# Reading a helix-turn-helix binding site through an antibody Fv, one round at a time

The residue to watch here is a phenylalanine at the end of a target helix, followed directly by a glycine and a tyrosine in the loop. It offers a binder an aromatic face beside exposed backbone, with acidic, basic and greasy helix positions nearby. The target is a DNA binding, helix-turn-helix domain containing protein from a Parcubacteria group bacterium.

Target: MNDLKEELRDILLRHEGPEMAITAKTMAHMFGYKDDRAIRLAIRDLITEGLPVASLTENTPGYFIVTNRQQAEQYALSIKSRLISDAIRRRDFRRAADQWLTPAVQQKLI

Starting Fv, VH then VL: VH: QVQLVQSGAEVKKPGSSVKVSCKASGGSLSSSSGWFSWVRQAPGQGLEWMGGINFISGAINYAQKFQGRVTITADESTSTAYMELSSLRSEDTAVYYCARFRVTSGMHVWGQGTTVTVSS VL: DIQMTQSPSSVSTSVGDRVTITCRASQDIDRFLAWYQQKPGKAPKLLIYDASSLESGVPSRFSGSGSGTDFTLTISTLQPEDFATYYCQQLFSPPRTFGGGTKVDIK

Predicted starting complex, target first:
């Protein structure tokens, strides 16, 4: 069992809505960590386990528990946008790699 | 439940160092709780937090009073934590405790304490 | 560093009395406060965490309250085994400082 994850659950349940958001950096300081990587990984695990933790990267940094469907959908859409961007990047990379790695000699071989 | 067993009492001369051990039994130091702390208590005095280590992240924090004199380490393979205090003075005479620490629930498991006496 | 000011430093009291101990933090620590009981020659024992949550096995005569900077430990009906020294500790940030302690003695 990951004790950090369970402690973060207790903390995050007090931070409902974007106006009550708490940053990963602040939580790292509370636990005495030098950076926030462990905090971010634990939050990812909490979401997997069913805790509706969202974050807004513009103007309201930090993590919070959603209090309505609009907040949940806004965060879900931000995740979807990143997935689409990555899919486009993967397609463009494959095209570039195929073009770059096709030698002139191989083009003669059917 | 985890139990914490500390090394035995020590008598030291001023200027020397002491290294106190704390062994966890009934569980691993790294598997359930990340934080492990050292607290001391001089005769007739209150509790003084010295520092702590997180076995999962490797994070270490020292109280400013002990910065430069204290070293906290851990050995996962033996489930043992260590605290070394250098440049001992008579005012370092105290009982030294190890404890498991959680930010949300405090120090819920304590070792039995190790008496360190510093005298000439 | 967050300073913890605990009062009174001692109290003389009788079995059956209500005892109140206070702890003040130098800054807002939310509810990240614990209370400990210590008897002579023994390690401290956790009584209360998160300001008001009772640790498993601790009698219900013990209670904690407060948030922010002001916290209280109450023993509703003192028992003979409750004569001890009590400490608060903040857990909001390192260093995890303790209060100065309150000795509860028989009158």
């Amino acid at each position: 069992m990951n004790d950090l994850k369970e402690e973060l659950r207790d903390i995050l349940l007090r931070h409902e809505g974007p106006e009550m958001a708490i940053t990963a950096k602040t939580m790292a300081h509370m636990f005495g960590y030098k950076d926030d990587r462990a905090i971010r990984l634990a939050i990812r695990d909490l979401i997997t386990e069913g805790l509706p933790v969202a974050s807004l990267t513009e103007n309201t940094p930090g993590y919070f528990i959603v209090t309505n469907r609009q907040q949940a959908e806004q965060y879900a859409l931000s995740i979807k946008s990143r997935l689409i961007s990555d899919a486009i990047r993967r397609r463009d990379f494959r095209r570039a790699a195929d073009q770059w790695l096709t030698p002139a000699v191989q083009q003669k071989l059917i | 439940q985890v139990q914490l067993v500390q090394s035995g009492a020590e008598v030291k001369k001023p200027g020397s160092s002491v290294k106190v051990s704390c062994k966890a039994s009934g569980g691993s130091l790294s598997s359930s709780s990340g934080w492990f702390s050292w607290v001391r208590q001089a005769p007739g005095q209150g509790l003084e937090w010295m520092g702590g280590i997180n076995f999962i992240s490797g994070a270490i924090n020292y109280a400013q009073k002990f910065q430069g004199r204290v070293t906290i380490t851990a050995d996962e393979s033996t489930s043992t934590a260590y605290m070394e205090l250098s440049s001992l003075r008579s005012e370092d005479t105290a009982v030294y405790y190890c404890a498991r620490f959680r930010v949300t629930s405090g120090m819920h498991v304590w070792g039995q304490g190790t008496t360190v006496t510093v005298s000439s | 560093d967050i300073q913890m000011t605990q009062s009174p430093s001692s109290v003389s009291t009788s079995v059956g009395d209500r005892v109140t101990i206070t702890c003040r933090a130098s800054q807002d620590i939310d509810r990240f406060l614990a209370w400990y009981q210590q008897k002579p020659g023994k390690a401290p024992k956790l009584l209360i965490y998160d300001a008001s949550s009772l640790e498993s096995g601790v009698p219900s005569r013990f209670s904690g309250s407060g948030s922010g900077t002001d916290f209280t430990l109450t023993i509703s009906t003192l028992q003979p085994e409750d004569f001890a020294t009590y400490y608060c500790q903040q857990l909001f940030s390192p260093p995890r400082t303790f209060g100065g302690g309150t000795k509860v003695d028989i009158k």

Structures and outcomes alike were computed, not measured, so any effect on binding described below is a prediction. Numbering runs sequentially along each chain, not by an antibody scheme. Each round was compared with the parent, meaning the best design so far.

In the starting model, VH W35 and V103 packed against target F31, while VH S57 and A59 lay against Y33. VH T104 hydrogen-bonded to E7. On the VL side, D50 formed a salt bridge with R14, F32 sat among I11, R14 and M30, and R96 hydrogen-bonded to the backbone of M30.

## 1. VH S to D at position 33, VL S to D at position 93

VH S33, in CDR-H1, made a hydrogen bond to target D3 through its own backbone. VL S93, in CDR-L3, only grazed H29 and M30. With both substitutions, the predicted affinity of the binder for the target fell, and the parent stayed. The model gave no trustworthy placement for either aspartate. A likely contributor is charge: D33 would put a second acid near D3. The share due to S93D can't be separated.

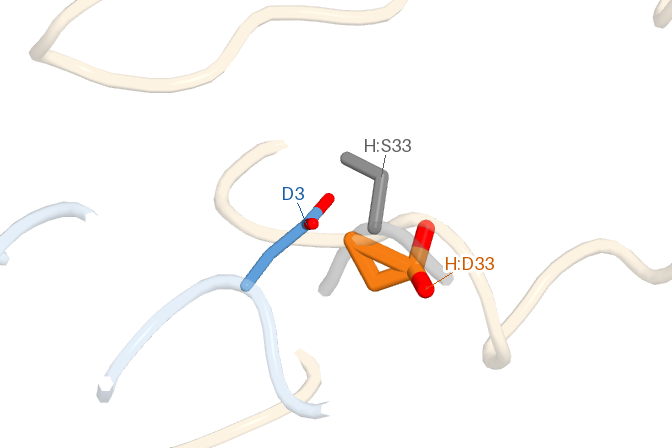
Close-up of VH S33D near target D3, with the old side chain in gray, the new one in orange and the target residue in blue. The close-ups each come from a single predicted structure, whose polar contacts are dashed; the discussion ignores those that don't recur across predictions.

## 2. VH S to I at position 57, VH T to N at position 104

S57, in CDR-H2, packed against target Y33. T104, in CDR-H3, hydrogen-bonded to E7 with both backbone and side chain, and also touched I11. My annotation for this pair: probably a much worse binder, as modelled. The parent was kept. Neither new residue could be placed reliably, so there are no new contacts to interpret. Isoleucine is bulkier than serine and can't hydrogen-bond through its side chain, which may have hurt, but the round doesn't say which substitution did the damage.

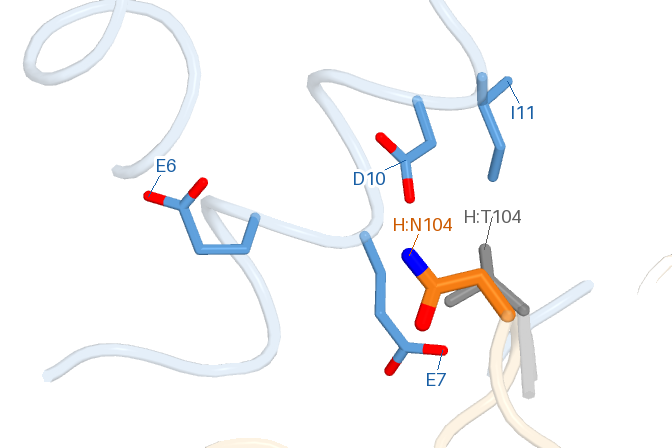
Close-up of VH T104N, with target residues E6, E7, D10 and I11 drawn.

## 3. VH S to Y at position 31, VH N to V at position 54

Both residues sat at the edge of the interface: S31 (CDR-H1) just reached target M1, and N54 (CDR-H2) just reached Y33. Predicted affinity for the double variant stayed about the same, so the parent was retained. Neither Y31 nor V54 settled into a lasting contact with the target, while T104 gained packing against D10. With so little contact at either position before or after, a small effect is unsurprising.

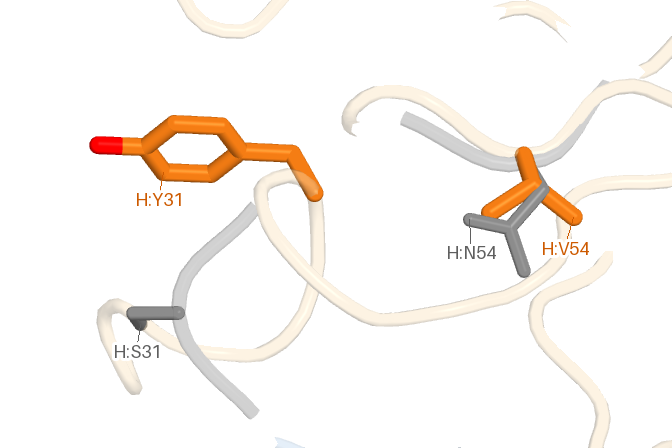
Close-up of VH S31Y and N54V, where no target residue is close enough to be drawn.

## 4. VH F to M at position 101, VL F to I at position 92

VH F101, in CDR-H3, had no lasting target contact. VL F92, in CDR-L3, packed against target M30. The two substitutions rendered the binder more potent at binding the target, by prediction, and this became the new parent.

M101 still made no direct contact, while I92 now packed against T26. The whole pose shifted. VH W35 gained a hydrogen bond to the backbone of M30 and packing on G32, and N54 now packed on F31. In exchange, A59 lost Y33, R102 lost E7, and V103 lost its backbone hydrogen bond to E7. The smaller isoleucine may have helped the chains resettle, but F101M came with it and the credit can't be divided.

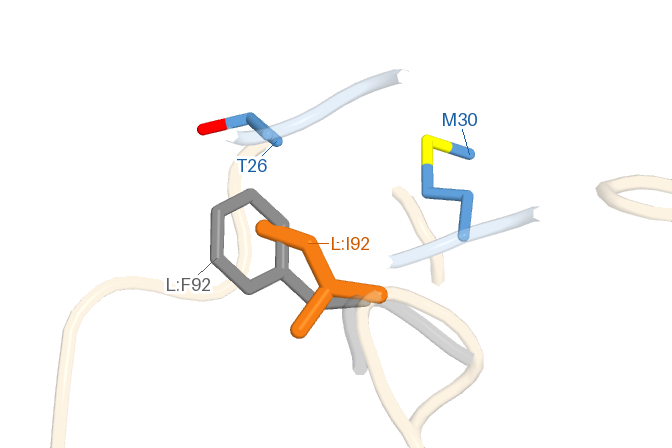
Close-up of VL F92I, with target residues T26 and M30 drawn.

## 5. VH W to R at position 35, VH S to N at position 57

In the new parent, W35 hydrogen-bonded to the backbone of M30 and packed on F31 and G32. S57 hydrogen-bonded to the backbone of F31 and packed on Y33. The W35R, S57N variant was predicted to bind the target far worse, and the parent held. Neither replacement had a dependable position in the model. Arginine swaps a broad aromatic surface for a charged chain, a poor match for F31, and that is my best inference. S57N may have added to the loss.

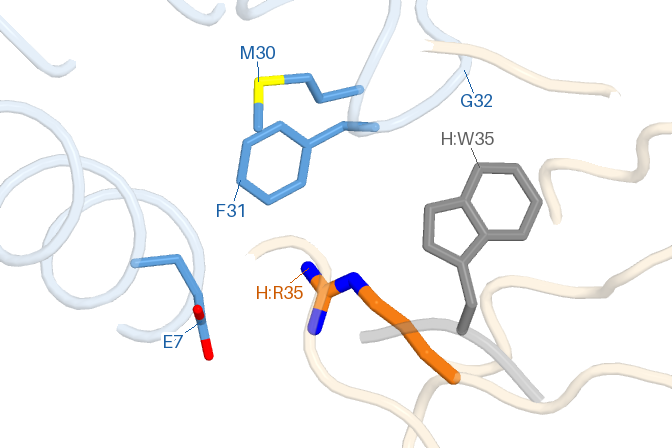
Close-up of VH W35R, with target residues E7, M30, F31 and G32 drawn.

## 6. VH V to F at position 103, VL I to R at position 92

VH V103 packed on M30 and F31, and VL I92 packed on T26. With these substitutions, the binder appeared in the predictions to bind the target much less tightly, so the parent didn't change. The model could not settle either side chain. Phenylalanine is larger than valine, and arginine brings charge to a spot where a greasy residue had been packing. Either could plausibly be at fault, and nothing here separates them.

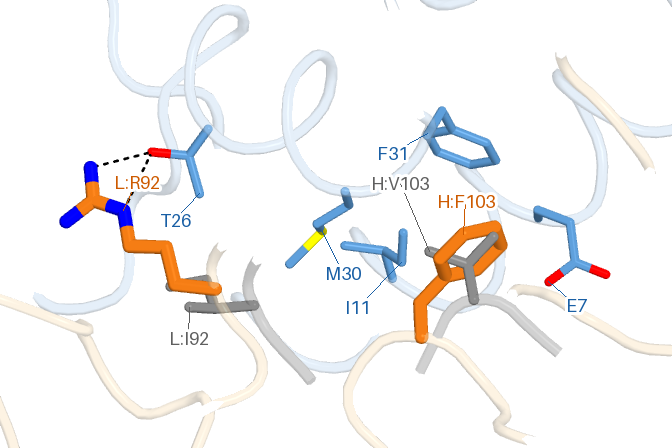
Close-up of VH V103F and VL I92R, with target residues E7, I11, T26, M30 and F31 drawn.

## 7. VH T to L at position 104, VL Y to W at position 49

T104 now packed on I11 and M30 and hydrogen-bonded to R14. VL Y49, a framework residue, had no lasting target contact. With this pair, the predicted affinity of the binder for the target stayed roughly where it was, and the parent stayed too.

L104 packed on D10 and R14, W49 packed on R14, and VL S53 gained a hydrogen bond to R14. VH N54 lost its packing on F31. Leucine can't replace threonine's side-chain hydrogen bond, so the new contacts around R14 may have compensated.

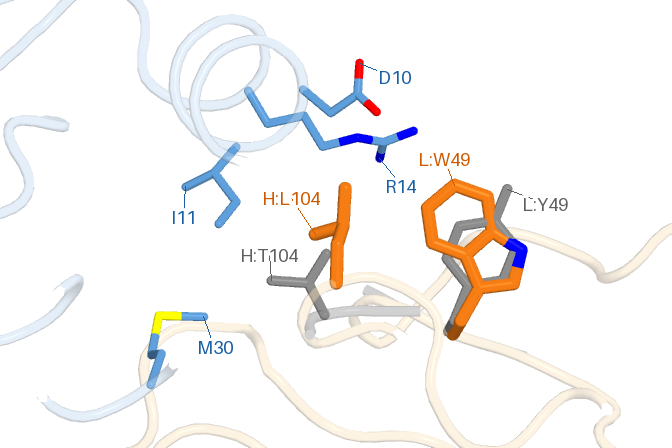
Close-up of VH T104L and VL Y49W, with target residues D10, I11, R14 and M30 drawn.

## 8. VL F to R at position 32, VL S to G at position 93

F32, in CDR-L1, packed on H15, I22 and M30. S93 just brushed H29. Annotation for the pair: probably a worse binder, on the computed ranking. The parent remained.

R32 kept contact with M30 but brought its positive charge close to R14, and VL D30 lost both its hydrogen bond to H15 and its packing there. G93 brushed H29 just as the serine had. Like-charge repulsion at R14 is therefore the more likely reason, though the two substitutions weren't tested apart.

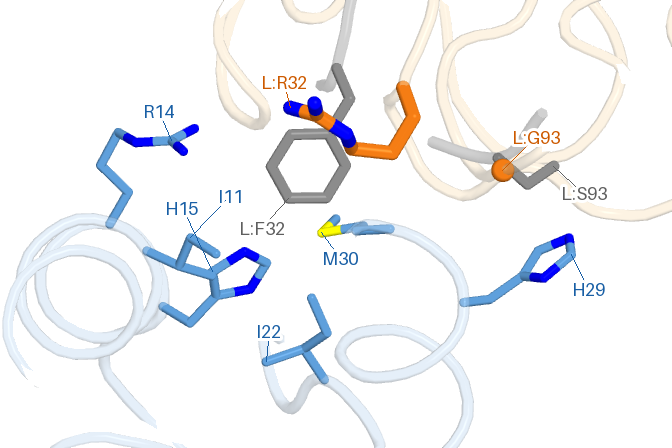
Close-up of VL F32R and S93G, with target residues I11, R14, H15, I22, H29 and M30 drawn.

## 9. VH V to P at position 103, VL R to Y at position 96

V103 packed on M30 and F31. VL R96, in CDR-L3, hydrogen-bonded to the backbone of M30 with its side chain. Predicted affinity for the V103P, R96Y variant went up, and it became the parent.

P103 still packed on M30, with F31 no longer listed, and Y96 kept the hydrogen bond to the M30 backbone. Those contacts are nearly unchanged, so they don't explain the gain or show which substitution produced it.

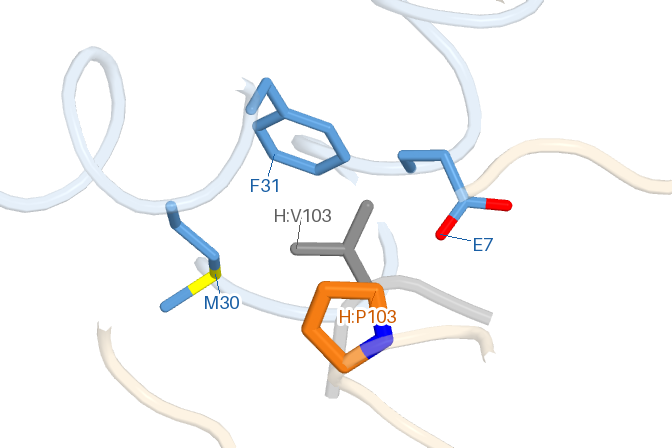
Close-up of VH V103P, with target residues E7, M30 and F31 drawn.

## 10. VH N to V at position 54, VL F to V at position 32

VH N54 packed on F31, and VL F32 packed on I11, H15, I22 and M30. Together, the substitutions rendered the binder far less potent at binding the target, by prediction, and the parent was kept. No credible pose emerged for either valine. F32V leaves a much smaller side chain where an aromatic ring had touched four residues, which probably mattered. N54V had been near neutral in round 3, but N54 had less contact then, so it isn't cleared.

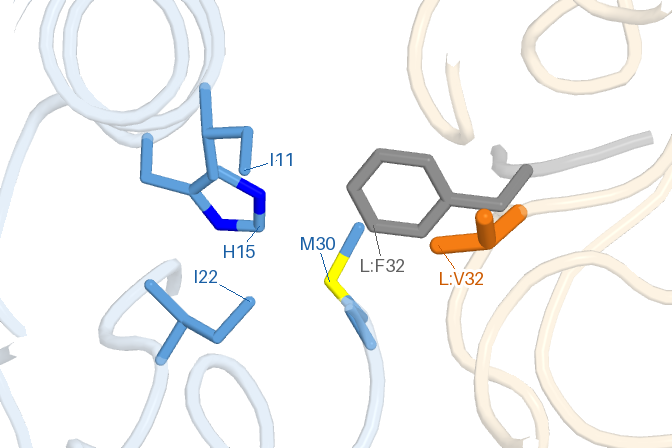
Close-up of VL F32V, with target residues I11, H15, I22 and M30 drawn.

## 11. VH A to H at position 59, VL I to V at position 92

VH A59, in CDR-H2, packed on G32, and VL I92 packed on T26. The A59H, I92V variant was predicted to bind the target far worse, leaving the parent in place. Both new side chains were left without a reliable location. Histidine is much larger than alanine, so crowding beside G32 is a reasonable suspicion. Isoleucine to valine is a milder change, but its share is unknown.

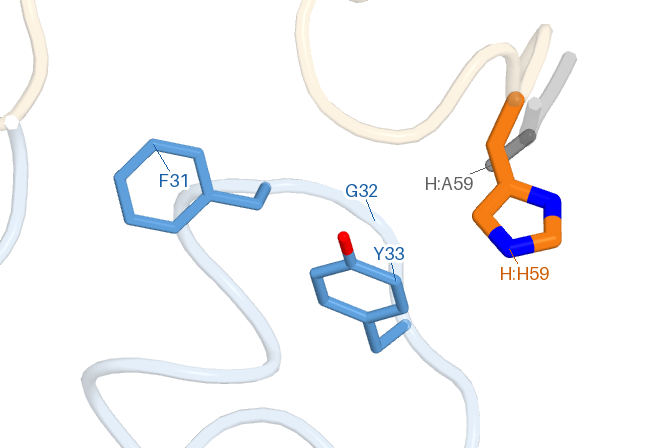
Close-up of VH A59H, with target residues F31, G32 and Y33 drawn.

## 12. VH I to P at position 56

I56, in CDR-H2, packed on D3, L4 and F31. With I56P alone, the binder appeared, as modelled, to bind the target about as tightly as before, and the parent stayed.

P56 only skimmed Y33. T104 gained a hydrogen bond to E7, while S33 lost packing on E7 and W35 lost packing on F31. Gains and losses may roughly have cancelled.

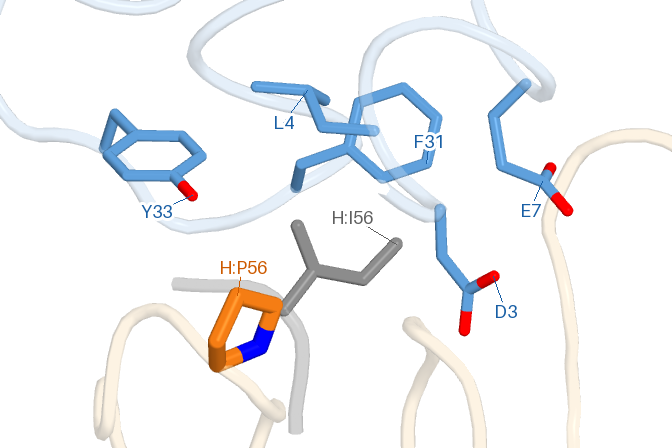
Close-up of VH I56P, with target residues D3, L4, E7, F31 and Y33 drawn.

## 13. VH I to G at position 56

This round revisited the same isoleucine, with the same packing on D3, L4 and F31. With I56G, the predicted affinity of the binder for the target rose, and this variant became the parent.

G56 also just skimmed Y33, so direct contact at 56 can't be the explanation. What differed was next door: N54 gained a hydrogen bond to the backbone of F31, and S57 gained one to the backbone of G32, plus packing there. Removing the bulky side chain may have let these neighbors sit better. S33 lost E7, N54 lost its packing on F31, and VL F32 lost H15.

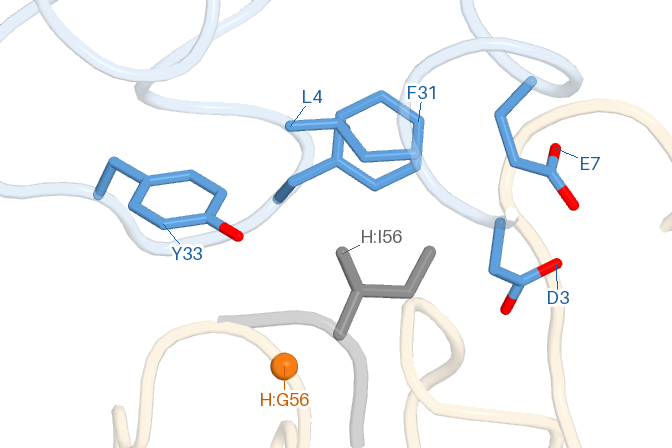
Close-up of VH I56G, with target residues D3, L4, E7, F31 and Y33 drawn.

## 14. VH S to L at position 32, VL R to Y at position 31

VH S32 hydrogen-bonded to D3. VL R31 packed on R14 despite their like charges. Annotation for S32L with R31Y: probably a worse binder, again by prediction. The parent was unchanged.

L32 packed on D3 without the hydrogen bond. Y31 packed on R14 and H15 and hydrogen-bonded to the backbone of I11, and VH S33 regained E7. Losing a polar partner for acidic D3 is the likelier cost, since Y31's contacts looked favorable, but that remains a guess.

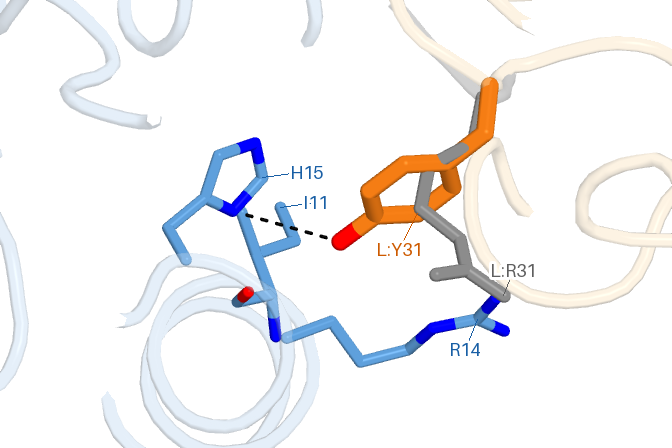
Close-up of VL R31Y, with target residues I11, R14 and H15 drawn.

## 15. VH S to Y at position 57, VL P to Q at position 94

S57 hydrogen-bonded to the backbone of F31 and G32 and packed on G32 and Y33. VL P94 barely met H29. Predicted affinity for the S57Y, P94Q variant went down, and the parent stood.

Y57 kept Y33 but traded its earlier hydrogen bonds for one to the backbone of K34. Q94 packed on G32. Nearby, W35 switched its hydrogen bond from the M30 backbone to that of F31, and N54 lost its own to F31. The larger tyrosine probably disturbed a closely fitted patch, though P94Q may have contributed.

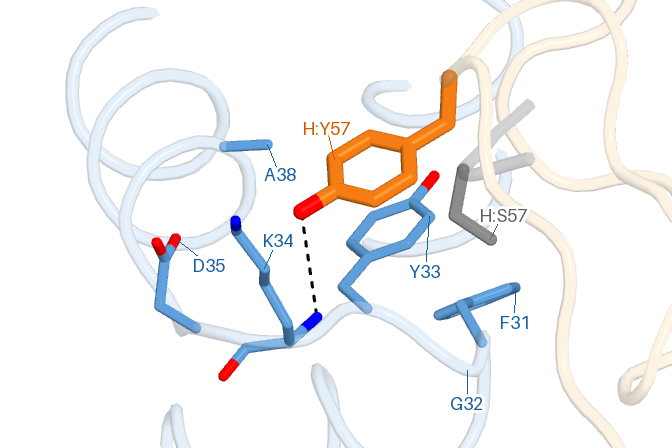
Close-up of VH S57Y, with target residues F31, G32, Y33, K34, D35 and A38 drawn.

## The best design and what this target wants

The best design overall was the one from round 13, carrying F101M, V103P and I56G in VH with F92I and R96Y in VL. It was predicted to be far better than the start, with moderate confidence in its interface.

Final Fv, VH then VL: VH: QVQLVQSGAEVKKPGSSVKVSCKASGGSLSSSSGWFSWVRQAPGQGLEWMGGINFGSGAINYAQKFQGRVTITADESTSTAYMELSSLRSEDTAVYYCARMRPTSGMHVWGQGTTVTVSS VL: DIQMTQSPSSVSTSVGDRVTITCRASQDIDRFLAWYQQKPGKAPKLLIYDASSLESGVPSRFSGSGSGTDFTLTISTLQPEDFATYYCQQLISPPYTFGGGTKVDIK

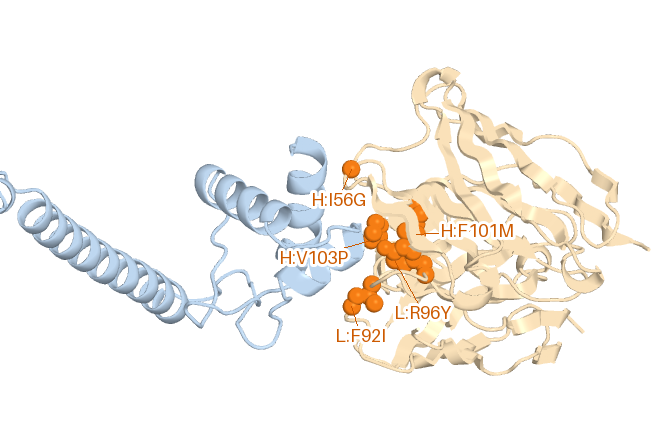
The whole final complex, with the target in pale blue, the binder in pale orange and the side chains that differ from the start as orange spheres.

The predictions favor building around F31 and the backbone beside it. VH 35 wants a broad aromatic that can also hydrogen-bond, as tryptophan does with M30; arginine there went with a large loss. VH 57 wants to stay small and polar: isoleucine, asparagine and tyrosine all came with losses, though always alongside another substitution. VH 59 probably wants to stay small next to G32. VH 56 is the cleanest lesson, because it was tested alone: glycine helped and proline was neutral, so isoleucine's packing was dispensable.

On the VL side, position 32 favors a large, uncharged aromatic among I11, I22 and M30; arginine and valine both accompanied losses. D50 keeps a salt bridge with R14, so extra positive charge nearby is best avoided. Position 92 did well with isoleucine against T26, and position 96 can hold the M30 backbone with tyrosine.

Near D3, the predictions favor small polar residues at VH 32 and 33, and advise against adding another acid. VH 103 accepted proline, while phenylalanine came with a large loss. VH 104 is less clear: threonine can reach E7, yet leucine was about neutral in an earlier parent. Where substitutions were paired, treat these as leads to test singly.